The target is Fatty-acid and retinol-binding protein 1 from Haemonchus.

Target sequence: MVRYTIPIVASLSFAFVAGFTDIPPDFKSVFPQHLHSFIGGLSESDKNILRDVAKNYDKYGSHEKVMAAIKEKSPELAEKVEHHYQMLMEKIKKLPPPAETFIMELWQTVRKTYIEAISGHKPTPDQLKAKGEQIISKYDALPESAKADLEKNFPYITKMMKDKDLPAKLAALPLN

Starting binder sequence: PPPLARRRLRALEAALVAGFFGPPDGYDPDDPDQPSEEELADRFYEAFDRLLAELAEALREEAQ

A model of the two together, with the target as the first chain:
């Protein structure tokens, strides 16, 4: 059937929250409580399930198959993942089309890059810099009304897009 | 990578994901007693920027 890698990457992005046991204290006042509760409530078994699904993401053809793979090992975990995925999707879908398209593409790009990195296909510094520059260029080309919609609904992302030095900061990470 | 750098990389990933979920639950931008949206975004980005710098430093130290 049709290859829907974009929706799969979006759903798998929640799967990587399982690896985030060390949220720095500086983030506590700016993060949603439901995200803190979700991350803090994951067992080591939960995290291993999510990492395994993430490493095998290319074997799943749909969001439903990803959720089924999680549900097979832990129905409770699958319900939590689906809940947080739907919260994000509802937030994105409320945006008018130019802003909605941008934020969905950004989300998919960020998570695809991460999945490739943990699967042994780590991006080079030049690739990270180019990705960051391309994303900021797309943001800058948006209509002012779309930028306003993004600032209202995704203020943290908007702040990141306004840092012209962000691509260089990402490229400075020696991941390879 | 060593455990500290790996922990910081995981924290960076968490910060990126959480950036999409936005302000804390129950945040009301019209409440004058709460920080403005710009102030919350500044706090988020200052923490994010610090995390990037700390990760880069940890990775450099381990390469020595």
């Amino acid at each position: 059937m049709v290859r829907y890698t974009i929706p799969i990457v979006a759903s798998l992005s929640f799967a990587f929250v399982a690896g985030f046991t060390d949220i720095p204290p500086d983030f506590k006042s700016v993060f949603p409580q439901h995200l803190h509760s979700f991350i803090g409530g994951l067992s080591e078994s939960d995290k291993n399930i999510l990492r395994d699904v993430a490493k095998n993401y290319d074997k799943y053809g749909s969001h439903e198959k990803v959720m089924a793979a999680i549900k097979e090992k832990s129905p409770e975990l699958a319900e939590k993942v689906e809940h947080h995925y739907q919260m994000l999707m509802e937030k994105i879908k409320k945006l008018p089309p130019p802003a909605e398209t941008f934020i969905m593409e950004l989300w998919q790009t960020v998570r695809k890059t991460y999945i490739e990195a943990i699967s042994g296909h780590k991006p080079t510094p030049d690739q990270l810099k180019a990705k960051g520059e391309q994303i900021i260029s797309k943001y800058d080309a948006l209509p002012e009304s779309a930028k306003a919609d993004l600032e209202k609904n995704f203020p943290y992302i908007t702040k990141m897009m306004k840092d012209k030095d962000l691509p260089a900061k990402l490229a400075a990470l020696p991941l390879n | 990578p060593p455990p500290l750098a790996r922990r910081r990389l995981r924290a960076l990933e968490a910060a990126l994901v959480a950036g999409f979920f936005g302000p804390p639950d129950g945040y009301d931008p019209d409440d004058p007693d709460q920080p403005s949206e710009e102030e919350l975004a500044d706090r988020f980005y200052e923490a994010f920027d610090r995390l990037l710098a700390e990760l880069a430093e940890a990775l450099r130290e381990e390469a020595q």

Every structure here is computed, and every statement about binding comes from a prediction, not a measurement.

We begin with A15G, and the resulting design is predicted to bind more loosely than the starting one. A15, in the binder's first helix, rests against the target's F27, which glycine hardly reaches. Losing the methyl group probably costs both packing and helix stability, so alanine stays.

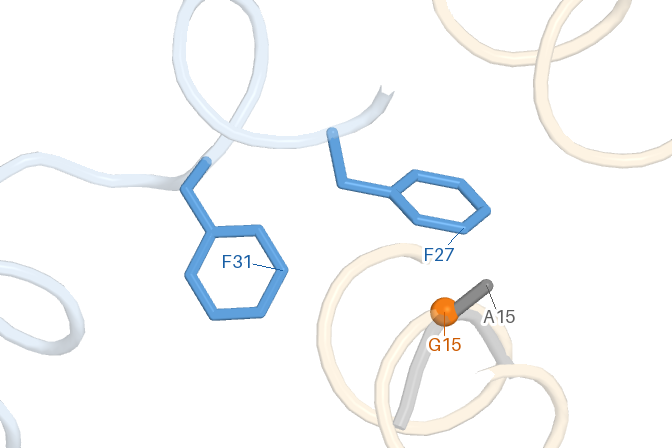
A15G beside target F27 and F31, with the old side chain gray, the new one orange and target residues blue. These views use one predicted model apiece and draw its polar contacts as dashes; the text goes by what most predictions agree on, which may be fewer bonds.

Should F48D be adopted, the target is expected to be held far more weakly. F48, in the binder's second helix, lies against the target's M160. Aspartate gives that up and only grazes target F27. A short, charged side chain seems a poor substitute for a ring on this greasy surface.

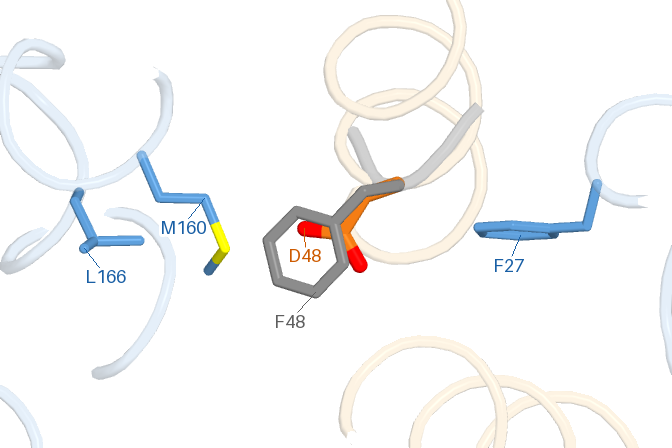
F48D with target F27, M160 and L166.

The design with F20K and F48L is predicted to lose a great deal of affinity. The binder's F20 normally nestles among target I103, L106, W107, F154 and I157. The mutant has no reliable pose, so we cannot read its contacts. Lysine in that hydrophobic pocket is a plausible cause, but F48 changes too. Both phenylalanines stay.

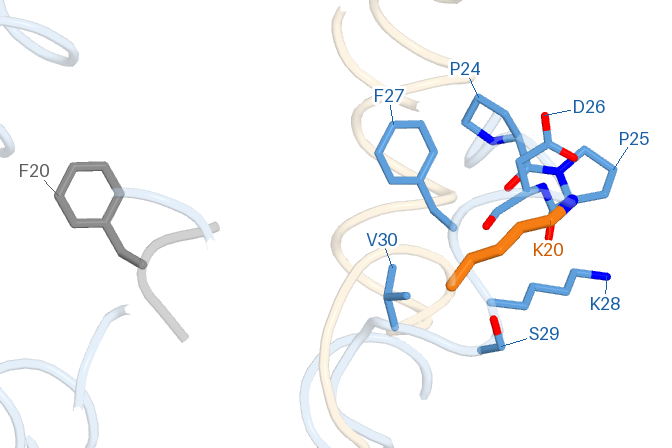
F20K, with the variant laid onto the earlier design's pose, and target residues P24 through V30.

Next we evaluate L9W with E37Y, giving a binder predicted to be about as tight as the best design so far. In the first helix, L9 has no lasting contact, while tryptophan reaches target T113, Y114, A117 and L173. In the second, tyrosine settles on target P155, which E37 only brushes. Meanwhile, binder E13 and P23 lose packing, perhaps cancelling the gains. Neither mutation is kept.

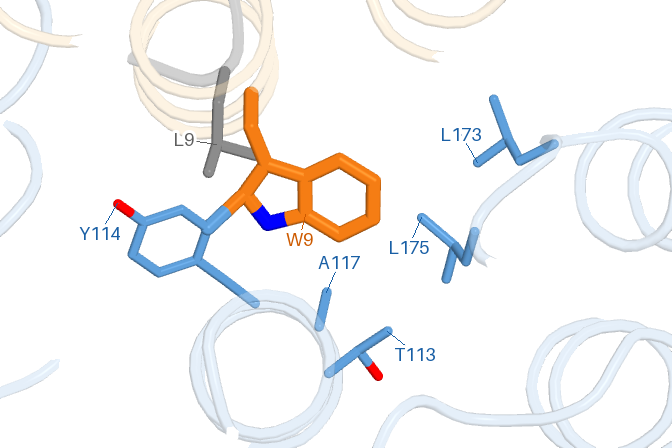
L9W, with the old binder laid onto the new pose, and target T113, Y114, A117, L173 and L175.

With A14Q, the modelled hold on the target is about equally tight. This first-helix position trades contact with the target's F20 for contact with its F31. There appears to be room for a longer, polar side chain, but no reward, and we keep alanine.

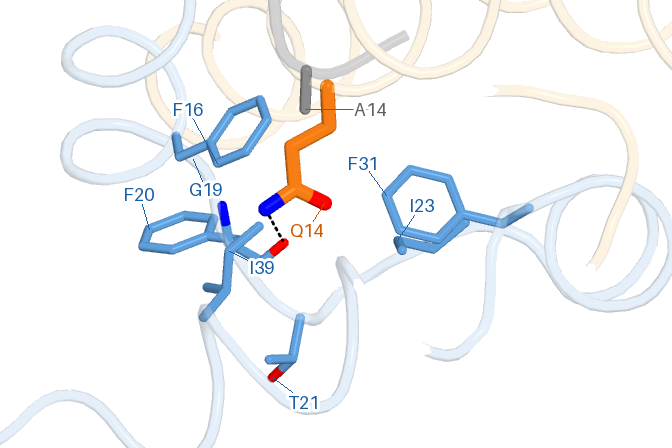
A14Q with target residues including F20, I23 and F31.

The R7H variant is expected to lose affinity. R7, early in the first helix, leans on the target's D22, whereas histidine finds no stable partner. Arginine's reach and positive charge probably suit that acidic neighbor better, so R7 remains.

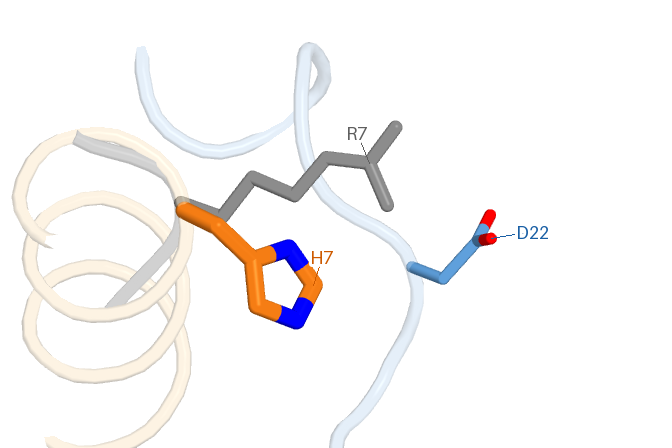
R7H and target D22.

Now consider E13F, which gives a binder predicted to be tighter than the best design so far. E13, in the first helix, touches target F20 and hydrogen-bonds to Y114. Phenylalanine gives up that bond but packs against target F14, A15, V110 and Y114. These largely nonpolar surroundings seem to prefer a ring to a carboxylate. We carry E13F forward.

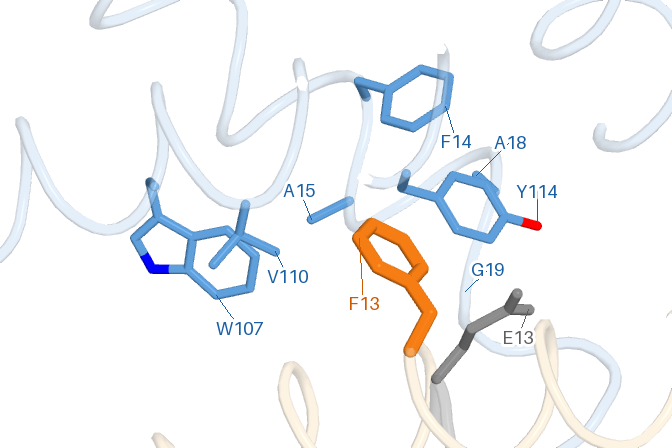
E13F among target residues including F14, A15, V110 and Y114.

If we add A14E, the target should be held about as tightly, according to the prediction. In the updated complex, binder A14 touches target G19 and I23. Glutamate lies against target G19 and F20 and hydrogen-bonds to T21. The cost of shedding water from its charge may offset that bonding. As with glutamine, we leave it behind.

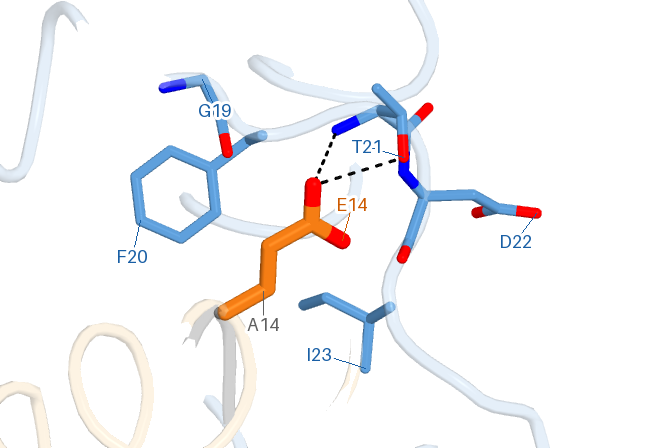
A14E with target residues G19 through I23.

Combining F21P and L40M brings a large predicted loss of affinity. F21, at the end of the first helix, fits among target F16, P32, H34, L35 and L88. Proline instead meets target K91 and F154, with a backbone hydrogen bond to the latter. In the second helix, methionine barely keeps L40's contact with target Y156. Vacating the ring's pocket looks costly, though we cannot separate the mutations, and both are dropped.

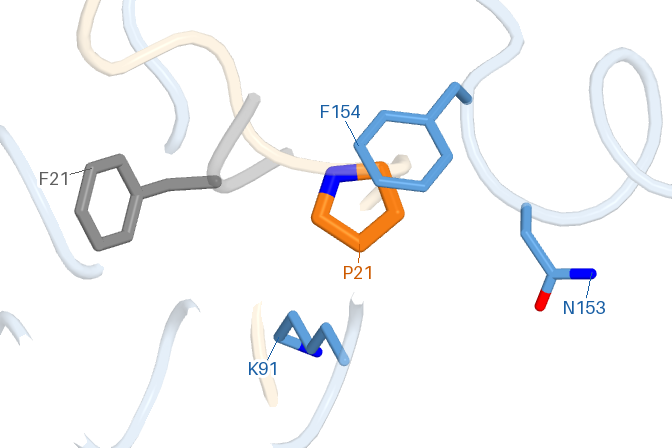
F21P, with the old binder laid onto the new pose, and target K91, N153 and F154.

We turn to E37D, and this binder is computed to be roughly as tight as the best design so far. The shorter aspartate loses the contact E37 now makes with target P155, while binder A41 picks it up. That handover may explain the indifference. E37 stays.

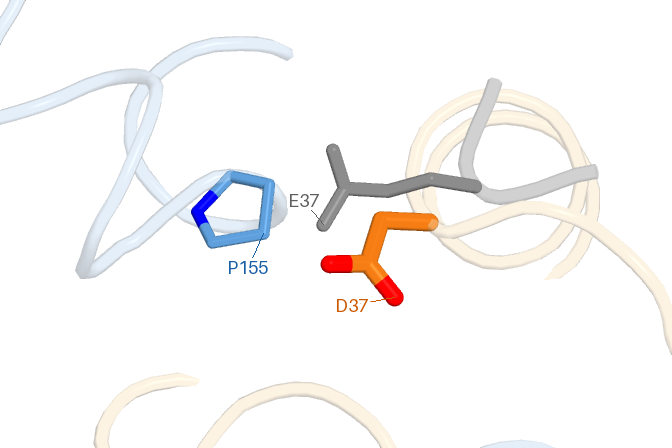
E37D and target P155.

Should F21Y and Y45K be adopted together, the target is predicted to be held more tightly. Tyrosine 21 keeps most of the phenylalanine's packing, against target P32, H34, L35 and L88, and its hydroxyl hydrogen-bonds to the backbone of target H84. In the second helix, lysine gives up Y45's contact with target M160 and replaces a hydrogen bond to D163 with a salt bridge, although it sits near the target's positive K169. Either mutation could be responsible, and both go forward.

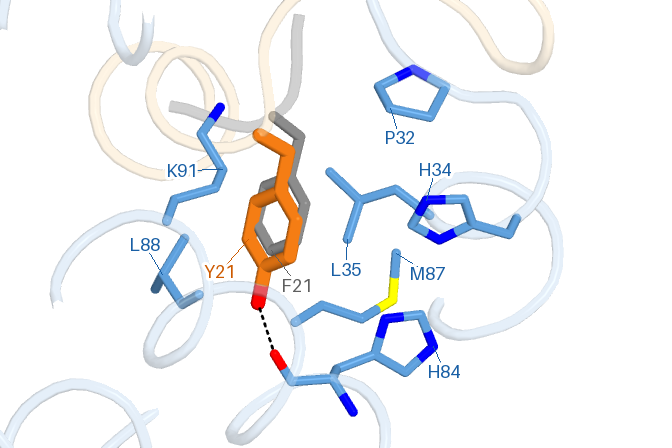
F21Y with target residues including P32, H34, L35, H84, L88 and K91.

The variant carrying G19Y and F48Y is predicted to lose much of its affinity. G19, in the first helix, scarcely meets the target, while tyrosine there presses against target Y156, I157 and M160. Tyrosine 48 still touches M160. However, binder F20 loses target L106, and binder Y21 loses its bond to H84. The added bulk may nudge these neighbors out of place, though either mutation could contribute. We keep neither.

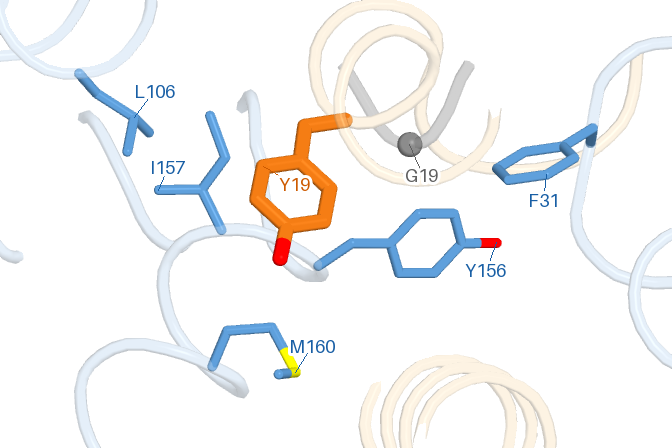
G19Y with target F31, L106, Y156, I157 and M160.

Here we evaluate F13I with D25L, and the model gives a looser binder than the best design so far. Isoleucine 13 retains target Y114 and touches F14 and G19, but loses V110. D25, in the loop between the binder's helices, hydrogen-bonds to the backbone of target Q33 and H34, which leucine's side chain cannot do. Either loss might matter, so F13 and D25 remain.

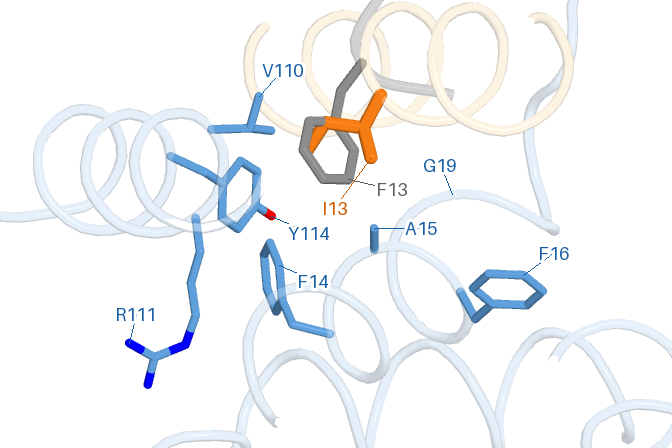
F13I with target residues including F14, G19, V110 and Y114.

With R6L and D25E in place, the predicted grip is about the same. Near the start of the first helix, leucine mostly loses R6's contact with target I118. Glutamate 25 preserves the hydrogen bonds to the backbone of target Q33 and H34, suggesting that either acid can serve here. We retain R6 and D25.

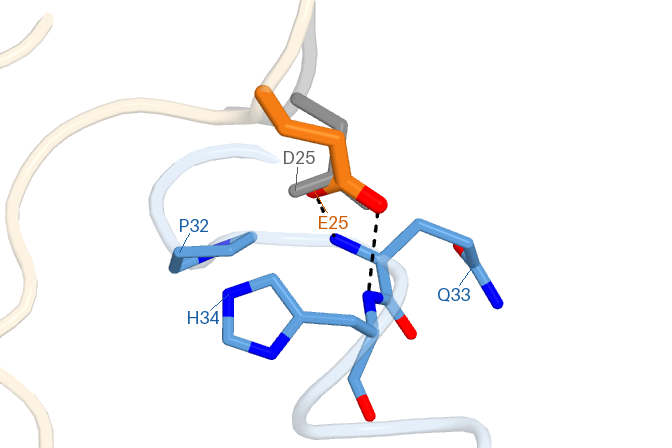
D25E with target P32, Q33 and H34.

The E37L variant is expected to keep roughly the affinity of the best design so far. Leucine only skims target P155, where glutamate rests. Like aspartate before it, this suggests that E37's contact contributes little, and the mutation is set aside.

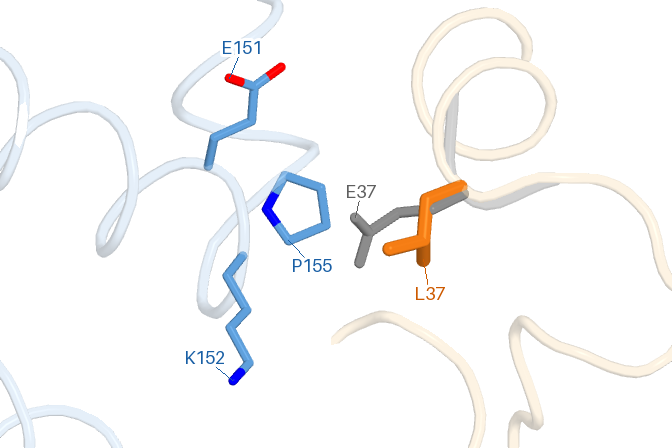
E37L with target E151, K152 and P155.

Now take P24D with A56S, a binder again predicted to be about as tight as the best design so far. In the binder's loop, aspartate swaps the proline's contact with target V30 for P32 and a hydrogen bond to the Q33 backbone. Late in the second helix, where A56 hardly touches the target, serine bonds to the backbone of target A172. These bonds may simply replace bonds to water, and neither mutation is kept.

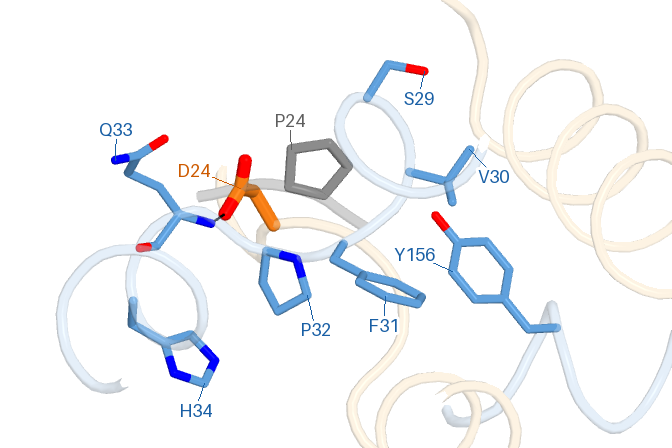
P24D with target residues including V30, P32 and Q33.

If E37Q and A41T are adopted, the target is expected to be held more tightly. Glutamine 37 stays on target P155 while removing a negative charge. One helical turn along, threonine keeps A41's contacts with target Y156 and K159 and adds P155. Since other substitutions at 37 make little difference, fuller packing by threonine is an attractive explanation, but it is never tested alone. Both mutations are kept.

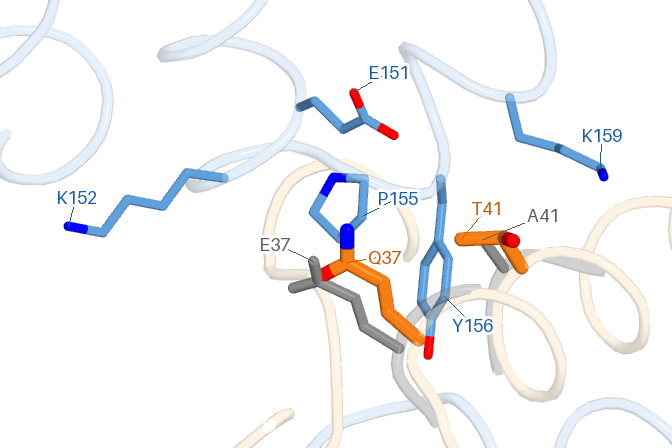
A41T and E37Q with target E151, K152, P155, Y156 and K159.

That gives us the best design overall, carrying E13F, F21Y, E37Q, A41T and Y45K. It has a confidently modelled interface and is predicted to bind far better than the starting design.

Final binder sequence: PPPLARRRLRALFAALVAGFYGPPDGYDPDDPDQPSQEELTDRFKEAFDRLLAELAEALREEAQ

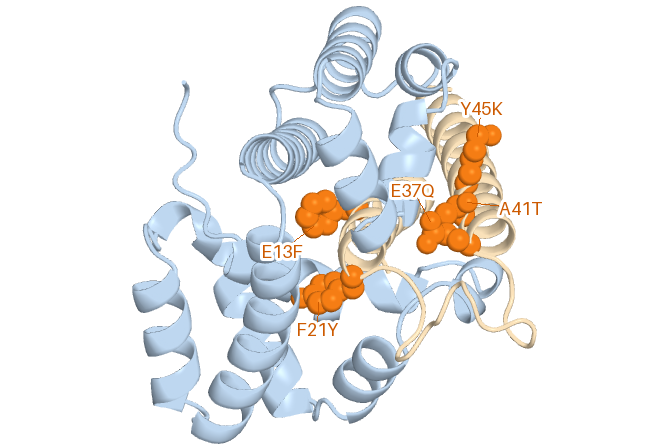
The final complex, with the target pale blue, the binder pale orange and side chains that differ from the start as orange spheres.

So what does this target want? The predictions favor an aromatic core. The binder's F13 lies against target V110 and Y114, its F20 fills the pocket around W107 and F154, and its F48 covers M160. At binder position 21, they favor a ring between target P32 and L88, with tyrosine also able to bond to the H84 backbone. Small residues suit the positions between: alanine at 15 and, probably, glycine at 19.

Around that core, the predictions favor arginine at binder position 7 beside target D22, and an acid at 25 facing the backbone of target Q33 and H34. Lysine at 45 near target D163, and glutamine at 37 with threonine at 41 on target P155, also fare well, though each is supported only in combination. Position 14 tolerates longer polar residues without benefit.

The predictions argue against charge at binder position 48, glycine at 15 and histidine at 7. With less certainty, because these come from paired mutations, they also argue against lysine at 20, proline at 21 and bulk at 19. Extra contacts or hydrogen bonds alone often leave predicted affinity unchanged, so preserve the aromatic packing first.